Reshaping a minibinder for a ferritin/DPS domain protein

Our target is a ferritin/DPS domain-containing protein from Mycoplasma todarodis: MQKILANLTIYRSNIQTIHWKMRGCNFMSIHKLTDKMYLEINEFIDRVVEKYIQKDITINTTLKHFMEVATIKEETGQDIETKEGIKKLIQDGEVILSQAEKAYDSIEELGTMDLILDDLRDYLEKTLWLLKKSM

We start from this minibinder: GPFSFDDDFLRRLLGDDQASAVEDLARAIERNADLEFPEPVQDFLVDFMDGDPAFDEVYFAQRRASQ

This is the structural model for those sequences.
Amino acid sequence: MQKILANLTIYRSNIQTIHWKMRGCNFMSIHKLTDKMYLEINEFIDRVVEKYIQKDITINTTLKHFMEVATIKEETGQDIETKEGIKKLIQDGEVILSQAEKAYDSIEELGTMDLILDDLRDYLEKTLWLLKKSM
Amino acid sequence: GPFSFDDDFLRRLLGDDQASAVEDLARAIERNADLEFPEPVQDFLVDFMDGDPAFDEVYFAQRRASQ
């Protein structure tokens, strides 16, 4: 779960950067979708951290720690072609989805974290589908 | 007749008869899993992705067509 949390934090940042920096073919739907994605990923981060707290399990929430643990790369902050931005969001989302699919064996002490994983996977499956349809 | 993203379809989807438009789109997806969606359809899907049955019908049609 801690690697997933770190990747969600970087993903939230990448979503926002791509939302601001996309150039070229303007897809109104993608601009709106990335706005929604920022809010939903932020909510999942909150739910994951709060589950650790509810179970009295220590978790490091510093940005430095997340940057050290994450396996997806932070965006450079340069302007990006819309299609390349979409591809990046798909790639990062698929990493997180794959991690979430494999996490169920390692959350035994985290109470109802499985419900959060179920919701995260459902959300990512739908969102990645929309991103792919926008290509 | 054959499915197309014409003005009548879009008018139904965005207001007049959403249920029939969504049904037609779902059937079109089942016949062609690689069907490309025009911007108004993508915009509709983004607006309705948060638990609306209309979104779910299109999404599950795509899931079935892609298996």
């Amino acid at each position: 779960m801690q690697k997933i949390l770190a990747n969600l934090t970087i993903y939230r940042s990448n979503i926002q950067t791509i939302h601001w920096k996309m150039r070229g073919c303007n897809f109104m739907s993608i601009h709106k979708l990335t706005d929604k994605m920022y809010l939903e990923i932020n909510e999942f981060i909150d739910r994951v951290v709060e589950k650790y707290i509810q179970k009295d399990i220590t978790i490091n929430t510093t940005l430095k720690h997340f940057m050290e643990v994450a396996t997806i790369k932070e965006e450079t902050g340069q302007d990006i072609e819309t299609k390349e931005g979409i591809k990046k969001l798909i790639q990062d989302g698929e990493v997180i989805l794959s991690q979430a699919e494999k996490a169920y064996d390692s959350i035994e002490e985290l109470g109802t974290m499985d419900l959060i994983l179920d919701d995260l996977r459902d959300y990512l499956e739908k969102t990645l589908w929309l991103l792919k349809k926008s290509m | 007749g054959p499915f197309s993203f014409d003005d009548d379809f879009l008018r139904r989807l965005l207001g007049d008869d959403q249920a029939s438009a969504v049904e037609d789109l779902a059937r079109a997806i089942e016949r062609n899993a690689d069907l490309e969606f025009p911007e108004p359809v993508q915009d509709f899907l983004v607006d309705f992705m948060d638990g609306d049955p209309a979104f779910d019908e299109v999404y599950f049609a795509q899931r079935r067509a892609s298996q």

Every structure here, and every gain, loss or lack of effect, is computed rather than measured.

Our first mutant changes binder aspartate 43 to serine and phenylalanine 60 to aspartate. Asp43, in helix 3, forms a salt bridge with target Lys32; Phe60, in helix 4, has no lasting contact. The predicted grip on the target tightens, and this becomes the running best. Ser43 hydrogen-bonds to Lys32, and binder Ala33 and Met49 reach target Lys133 and Lys36, though helix 4 loses its salt bridges. A small polar group apparently suffices beside Lys32, but either replacement could be responsible.

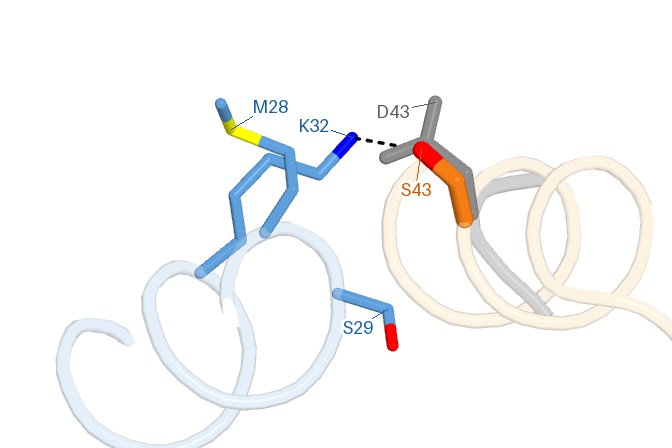
Aspartate 43 to serine, with the old side chain gray, the new one orange, and target Met28, Ser29 and Lys32 blue. Each close-up shows one of several predicted models, with close polar atoms joined by dashes; some don't hold up in repeat predictions, and the text doesn't count them.

Next we change glutamate 39 to aspartate and methionine 49 to proline. Glu39, in helix 3, hydrogen-bonds to target Ser29, while Met49, in the following loop, rests against target Leu33, Lys36 and Leu130. The computed verdict for binding is severe impairment. No reliable complex emerges, so we have no contacts to explain why.

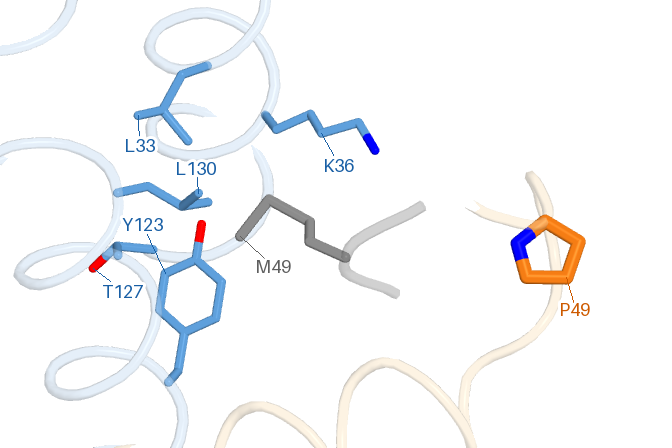
Methionine 49 to proline, overlaid on the earlier pose near target Leu33, Lys36 and Leu130.

Returning to the running best, we change phenylalanine 37 to leucine, glutamate 39 to aspartate, leucine 45 to tryptophan and phenylalanine 55 to valine. Glu39 holds target Ser29, and the others gather around target Trp129 from a loop, helix 3 and helix 4 respectively. Recognition is predicted to deteriorate sharply, and the binder's placement becomes uncertain. Shrinking both phenylalanines while enlarging the leucine probably spoils a fitted hydrophobic cluster.

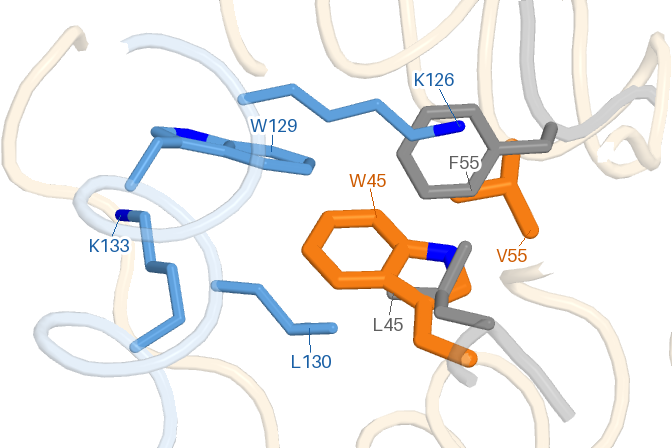
Leucine 45 to tryptophan and phenylalanine 55 to valine, near target Trp129 and Leu130.

Now take glutamate 39 to aspartate, glutamine 42 to leucine, phenylalanine 48 to arginine and alanine 54 to phenylalanine. Glu39 bonds to target Ser29; Gln42, in helix 3, lies against target Lys133 and hydrogen-bonds to Ser134 and the Leu130 backbone. The other two lack stable contacts. The modelled grip tightens, and we carry all four forward.

Asp39 keeps the Ser29 bonds, Leu42 nestles against Lys133 and Ser134, and binder Phe37 gains a backbone hydrogen bond with Lys133. Leucine may suit the hydrocarbon stem of that lysine, although its contribution isn't isolated. Notice that Asp39 appeared in both preceding setbacks, yet is tolerated here.

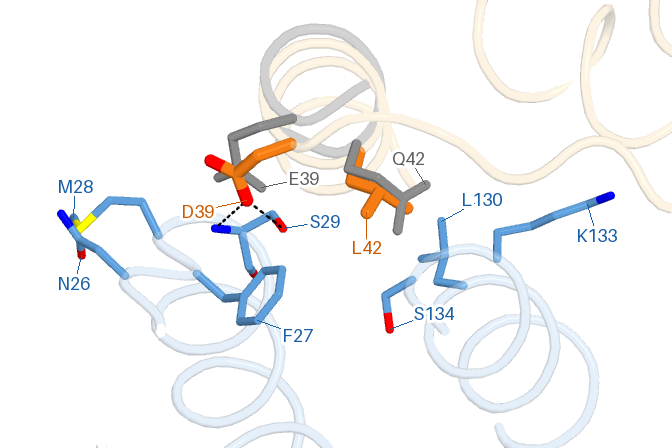
Glutamine 42 to leucine and glutamate 39 to aspartate, near target Ser29, Lys133 and Ser134.

The next mutant changes glutamine 18 to threonine, asparagine 32 to aspartate and methionine 49 to proline. Only Met49 consistently touches the target, at Leu33 and Leu130. The predicted verdict for binding is heavy impairment. Pro49 finds no lasting partner, and the binder loses hydrogen bonds to the target backbone at Ser29 and Lys133. Giving up hydrophobic contact without compensation is a plausible cause, though Asp32 could also matter.

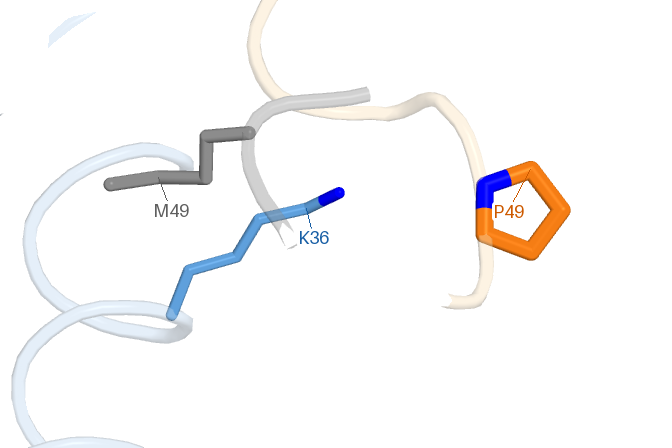
Methionine 49 to proline near target Lys36, with the old binder overlaid on the new pose.

Consider leucine 35 to alanine, phenylalanine 37 to glutamate, aspartate 50 to glycine and glutamine 62 to leucine. The Leu35 backbone bonds to target Lys133, Phe37 and Gln62 each engage target Trp129 and Lys133, and loop residue Asp50 pairs with target Lys36. Should these be made, predicted recognition deteriorates greatly. No dependable arrangement is found; putting a charge where a ring covered Trp129 is one suspect.

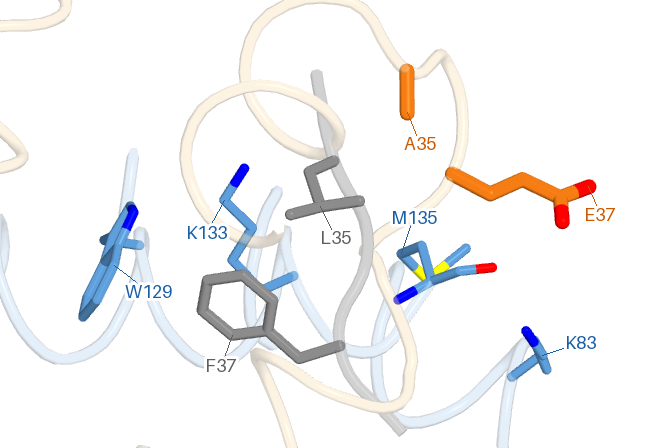
Phenylalanine 37 to glutamate and leucine 35 to alanine, overlaid on the earlier pose near target Trp129 and Lys133.

We next change aspartate 39 to asparagine, leucine 42 to aspartate, aspartate 47 to asparagine and aspartate 50 to leucine. Asp39 meets target Ser29, Leu42 meets Lys133 and Ser134, and Asp47 and Asp50 form salt bridges with target Lys32 and Lys36. The computed grip loosens drastically, leaving no trustworthy complex. Neutral side chains cannot keep those salt bridges, which may compound the loss of leucine's packing.

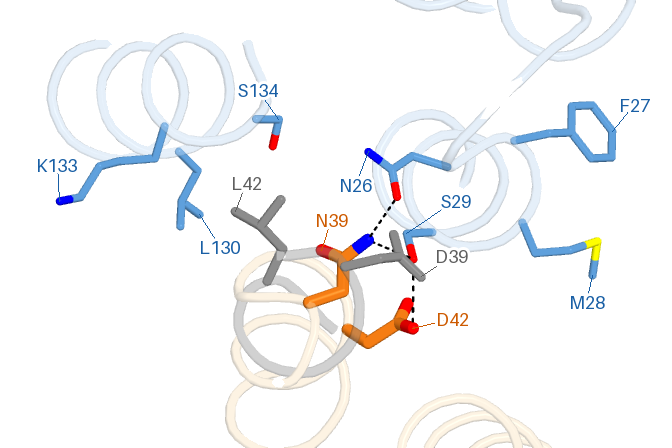
Aspartate 39 to asparagine and leucine 42 to aspartate, near target Ser29, Lys133 and Ser134.

Now come glutamate 36 to glutamine, aspartate 39 to asparagine, valine 46 to aspartate and phenylalanine 55 to glutamate. Glu36 grazes target Lys133 and Met135, and Asp39 holds Ser29. Val46 sits against target Lys32, Leu33 and Lys36, and Phe55 against Lys126, Trp129 and Leu130. The modelled verdict for binding is major impairment. The docking is unresolved, but burying carboxylates against leucines would likely be costly, since they must shed water.

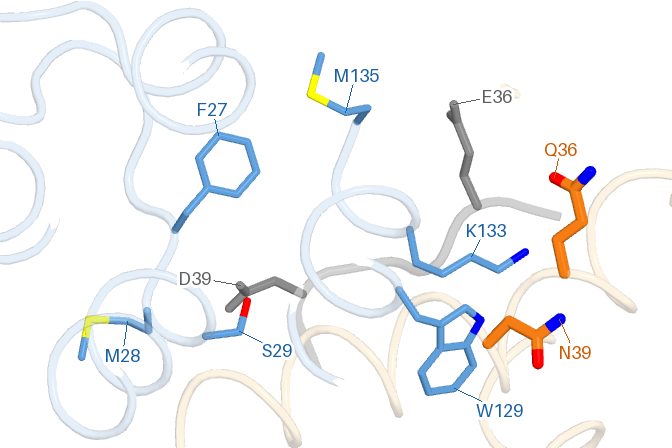
Aspartate 39 to asparagine and glutamate 36 to glutamine, overlaid on the earlier pose near target Ser29, Lys133 and Met135.

What about leucine 42 to phenylalanine with aspartate 50 to histidine? Leu42 leans on target Lys133 and Ser134, and Asp50 pairs with target Lys36. Recognition is expected to deteriorate markedly. The binder shifts, neither new residue keeps a contact, and binder Gln62 loses its hydrogen bond to target Trp129. Perhaps the ring is too bulky for leucine's place.

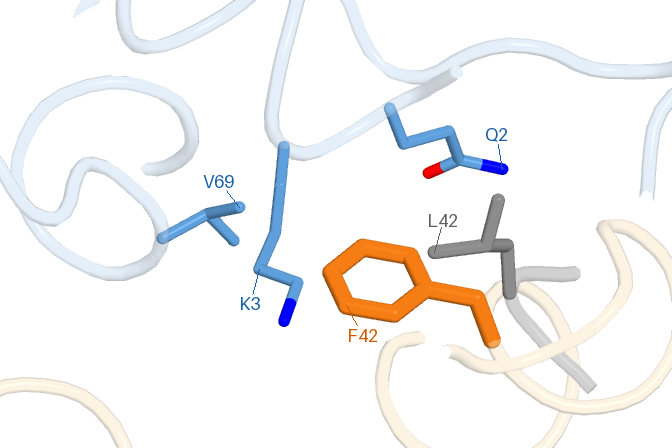
Leucine 42 to phenylalanine, with target Gln2, Lys3 and Val69 and the old binder overlaid on the new pose.

Another mutant changes aspartate 39 to tyrosine, serine 43 to tyrosine and tyrosine 59 to valine. Asp39 and Ser43 hydrogen-bond to target Ser29 and Lys32, while Tyr59, in helix 4, covers target Lys126 and Trp129. The predicted grip loosens considerably. The new tyrosines touch target Asn26 and Ser29 without those hydrogen bonds, and Val59 reaches only Trp129. Added bulk seems a poor substitute for well-placed polar groups.

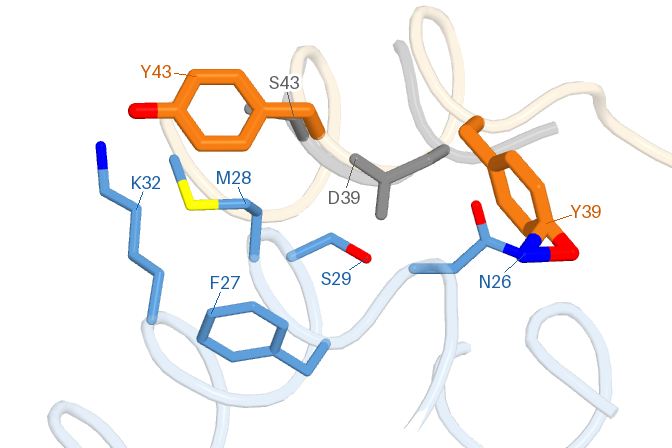
Aspartate 39 to tyrosine and serine 43 to tyrosine, near target Asn26, Ser29 and Lys32.

Next are aspartate 34 to lysine, leucine 35 to isoleucine, valine 46 to leucine and glutamine 62 to phenylalanine. Asp34 brushes target Lys133, to which the Leu35 backbone bonds. Val46 meets target Lys32, Leu33 and Lys36, and Gln62 hydrogen-bonds to target Trp129 and Lys133. If these are introduced, the computed verdict for binding is substantial impairment.

Positions 34 and 35 behave as before, but Phe62 only rests on Trp129. Leu46 trades Lys36 for target Ser29 and Leu130, while binder Met49, Asp50 and Phe55 lose contacts. The larger leucine may crowd its neighbours, adding to the cost of the missing hydrogen bonds.

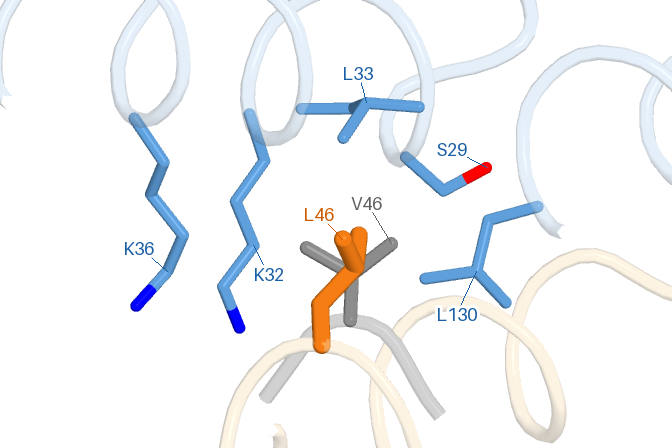
Valine 46 to leucine, among target Ser29, Lys32, Leu33, Lys36 and Leu130.

Now we combine glutamine 18 to threonine, methionine 49 to proline and aspartate 50 to methionine. Gln18, in helix 2, has no regular target partner; Met49 touches target Leu33 and Leu130, and Asp50 pairs with target Lys36. The modelled grip tightens, giving us a new running best.

Pro49 only skims Lys36, but Met50 reaches a fresh patch, target Asp122 and Tyr123. The binder's Arg48 backbone bonds to Lys36 and its Asp56 regains a salt bridge with target Lys126, although some backbone bonds to Lys133 go. The earlier mutant with Thr18 and Pro49 differed only in having aspartates at 32 and 50. That suggests proline can work when a neighbouring methionine supplies new packing, though position 32 may contribute.

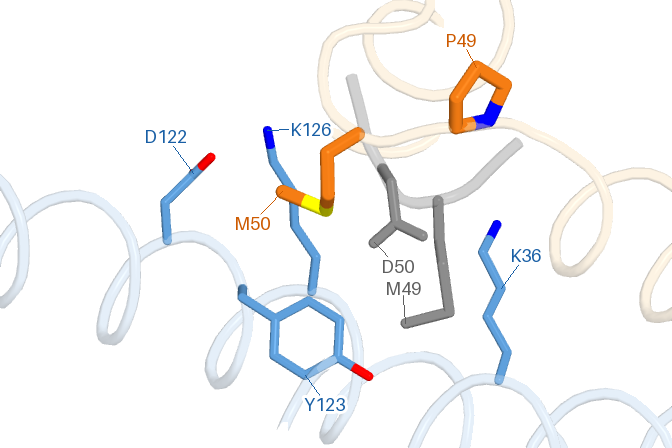
Methionine 49 to proline and aspartate 50 to methionine, near target Lys36, Asp122 and Tyr123, with the old binder overlaid on the new pose.

From here we change phenylalanine 37 to tryptophan, leucine 42 to histidine and tyrosine 59 to phenylalanine. Phe37 lies on target Trp129 and Lys133, Leu42 on Lys133, and Tyr59 on target Lys126 and Trp129. Predicted recognition deteriorates steeply. Without a credible complex we can only suspect that a larger ring and a more polar neighbour fit badly around Lys133.

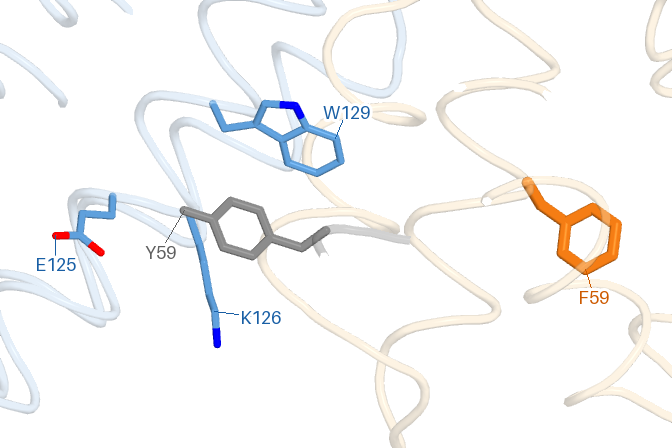
Tyrosine 59 to phenylalanine, overlaid on the earlier pose near target Glu125, Lys126 and Trp129.

Take aspartate 39 to phenylalanine, serine 43 to arginine and aspartate 56 to asparagine. Their polar partners on the target are Ser29, Lys32 and Lys126 respectively. The expected verdict for binding is serious impairment. Phe39 scarcely reaches Ser29, Arg43 puts positive charge beside Lys32, and Asn56 turns a salt bridge into a hydrogen bond. Repulsion and lost polar bonds probably act together.

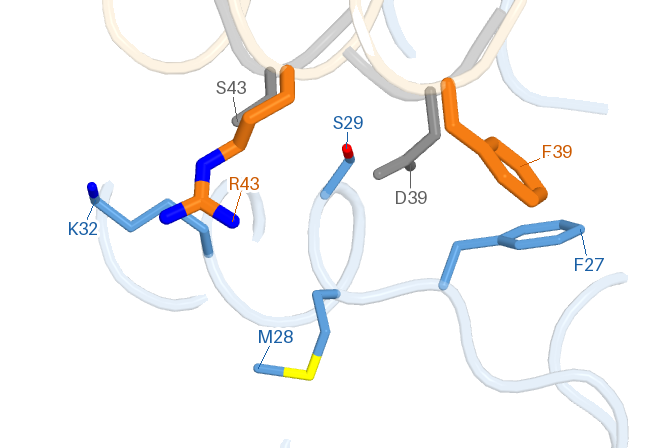
Aspartate 39 to phenylalanine and serine 43 to arginine, near target Phe27, Ser29 and Lys32.

We turn to phenylalanine 37 to tyrosine, leucine 42 to isoleucine, valine 58 to phenylalanine and glutamine 62 to isoleucine. All four touch target Trp129, Lys133 or both. Should these be made, computed recognition deteriorates badly. The binder cannot be placed with confidence; this region may be sensitive to shape, and isoleucine cannot supply glutamine's side-chain hydrogen bond.

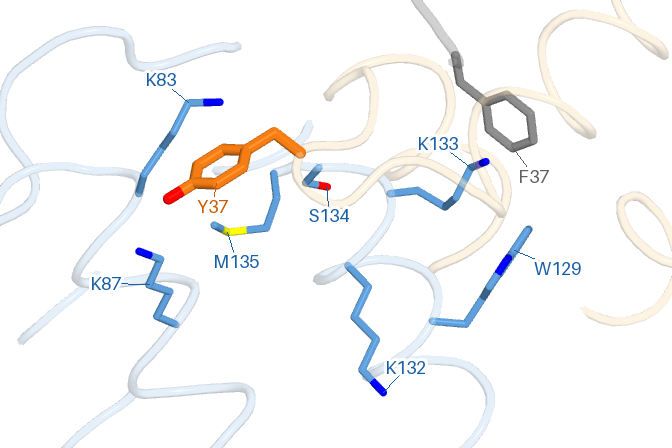
Phenylalanine 37 to tyrosine, overlaid on the earlier pose near target Trp129 and Lys133.

Now consider phenylalanine 37 to aspartate, aspartate 47 to threonine and arginine 48 to aspartate. Phe37 covers target Trp129 and Lys133, Asp47 pairs with target Lys32, and the Arg48 backbone bonds to target Lys36. The predicted grip loosens greatly, with no convincing structure to inspect. Removing both aromatic packing and a salt bridge is a likely explanation.

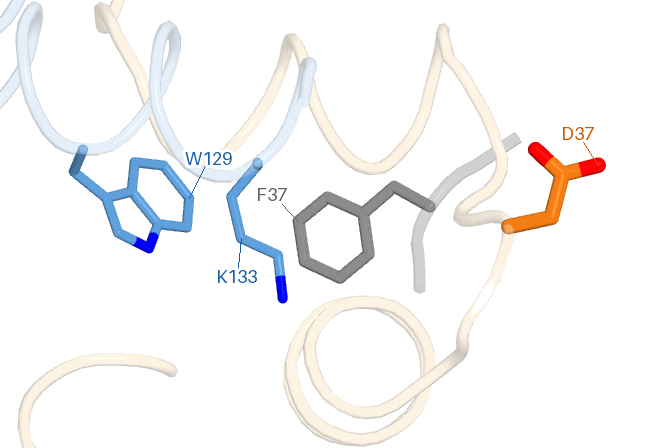
Phenylalanine 37 to aspartate, overlaid on the earlier pose near target Trp129 and Lys133.

The overall best is therefore the mutant that introduced Met50, predicted to bind far better than the start and with a confidently modelled interface. It carries Thr18, Asp39, Leu42, Ser43, Arg48, Pro49, Met50, Phe54 and Asp60.

Here is its sequence: GPFSFDDDFLRRLLGDDTASAVEDLARAIERNADLEFPDPVLSFLVDRPMGDPFFDEVYDAQRRASQ

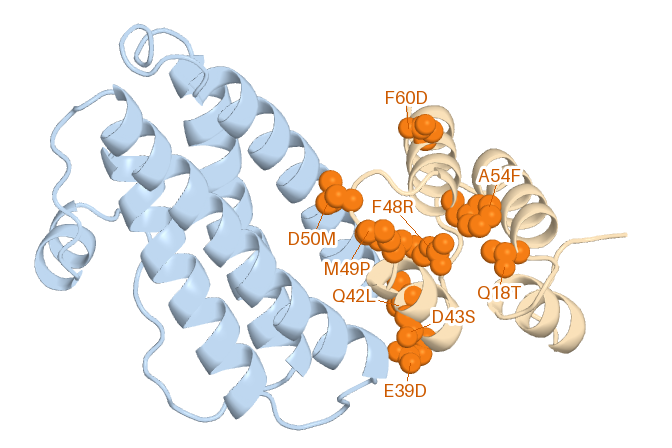
The whole final complex, with the target pale blue, the binder pale orange and side chains that differ from the start as orange spheres.

So what does this target want? The predictions favor a fitted hydrophobic surface around its Trp129, Leu130 and Lys133, supplied by binder Phe37, Leu42, Leu45, Phe55, Val58 and Tyr59, with Gln62 adding hydrogen bonding. They favor short polar residues at binder positions 39 and 43 for target Ser29 and Lys32, a compact valine at 46 against target Leu33, and acids at 47 and 56 facing target Lys32 and Lys126. Methionine at 50, alongside Pro49, extends the interface to target Tyr123.

They disfavor charge in the hydrophobic cluster, extra bulk at binder positions 39, 42, 43 or 46, and positive charge beside target Lys32, and every mutant that replaces Phe37 fares much worse. Because the replacements always come in groups, each of these preferences remains an inference.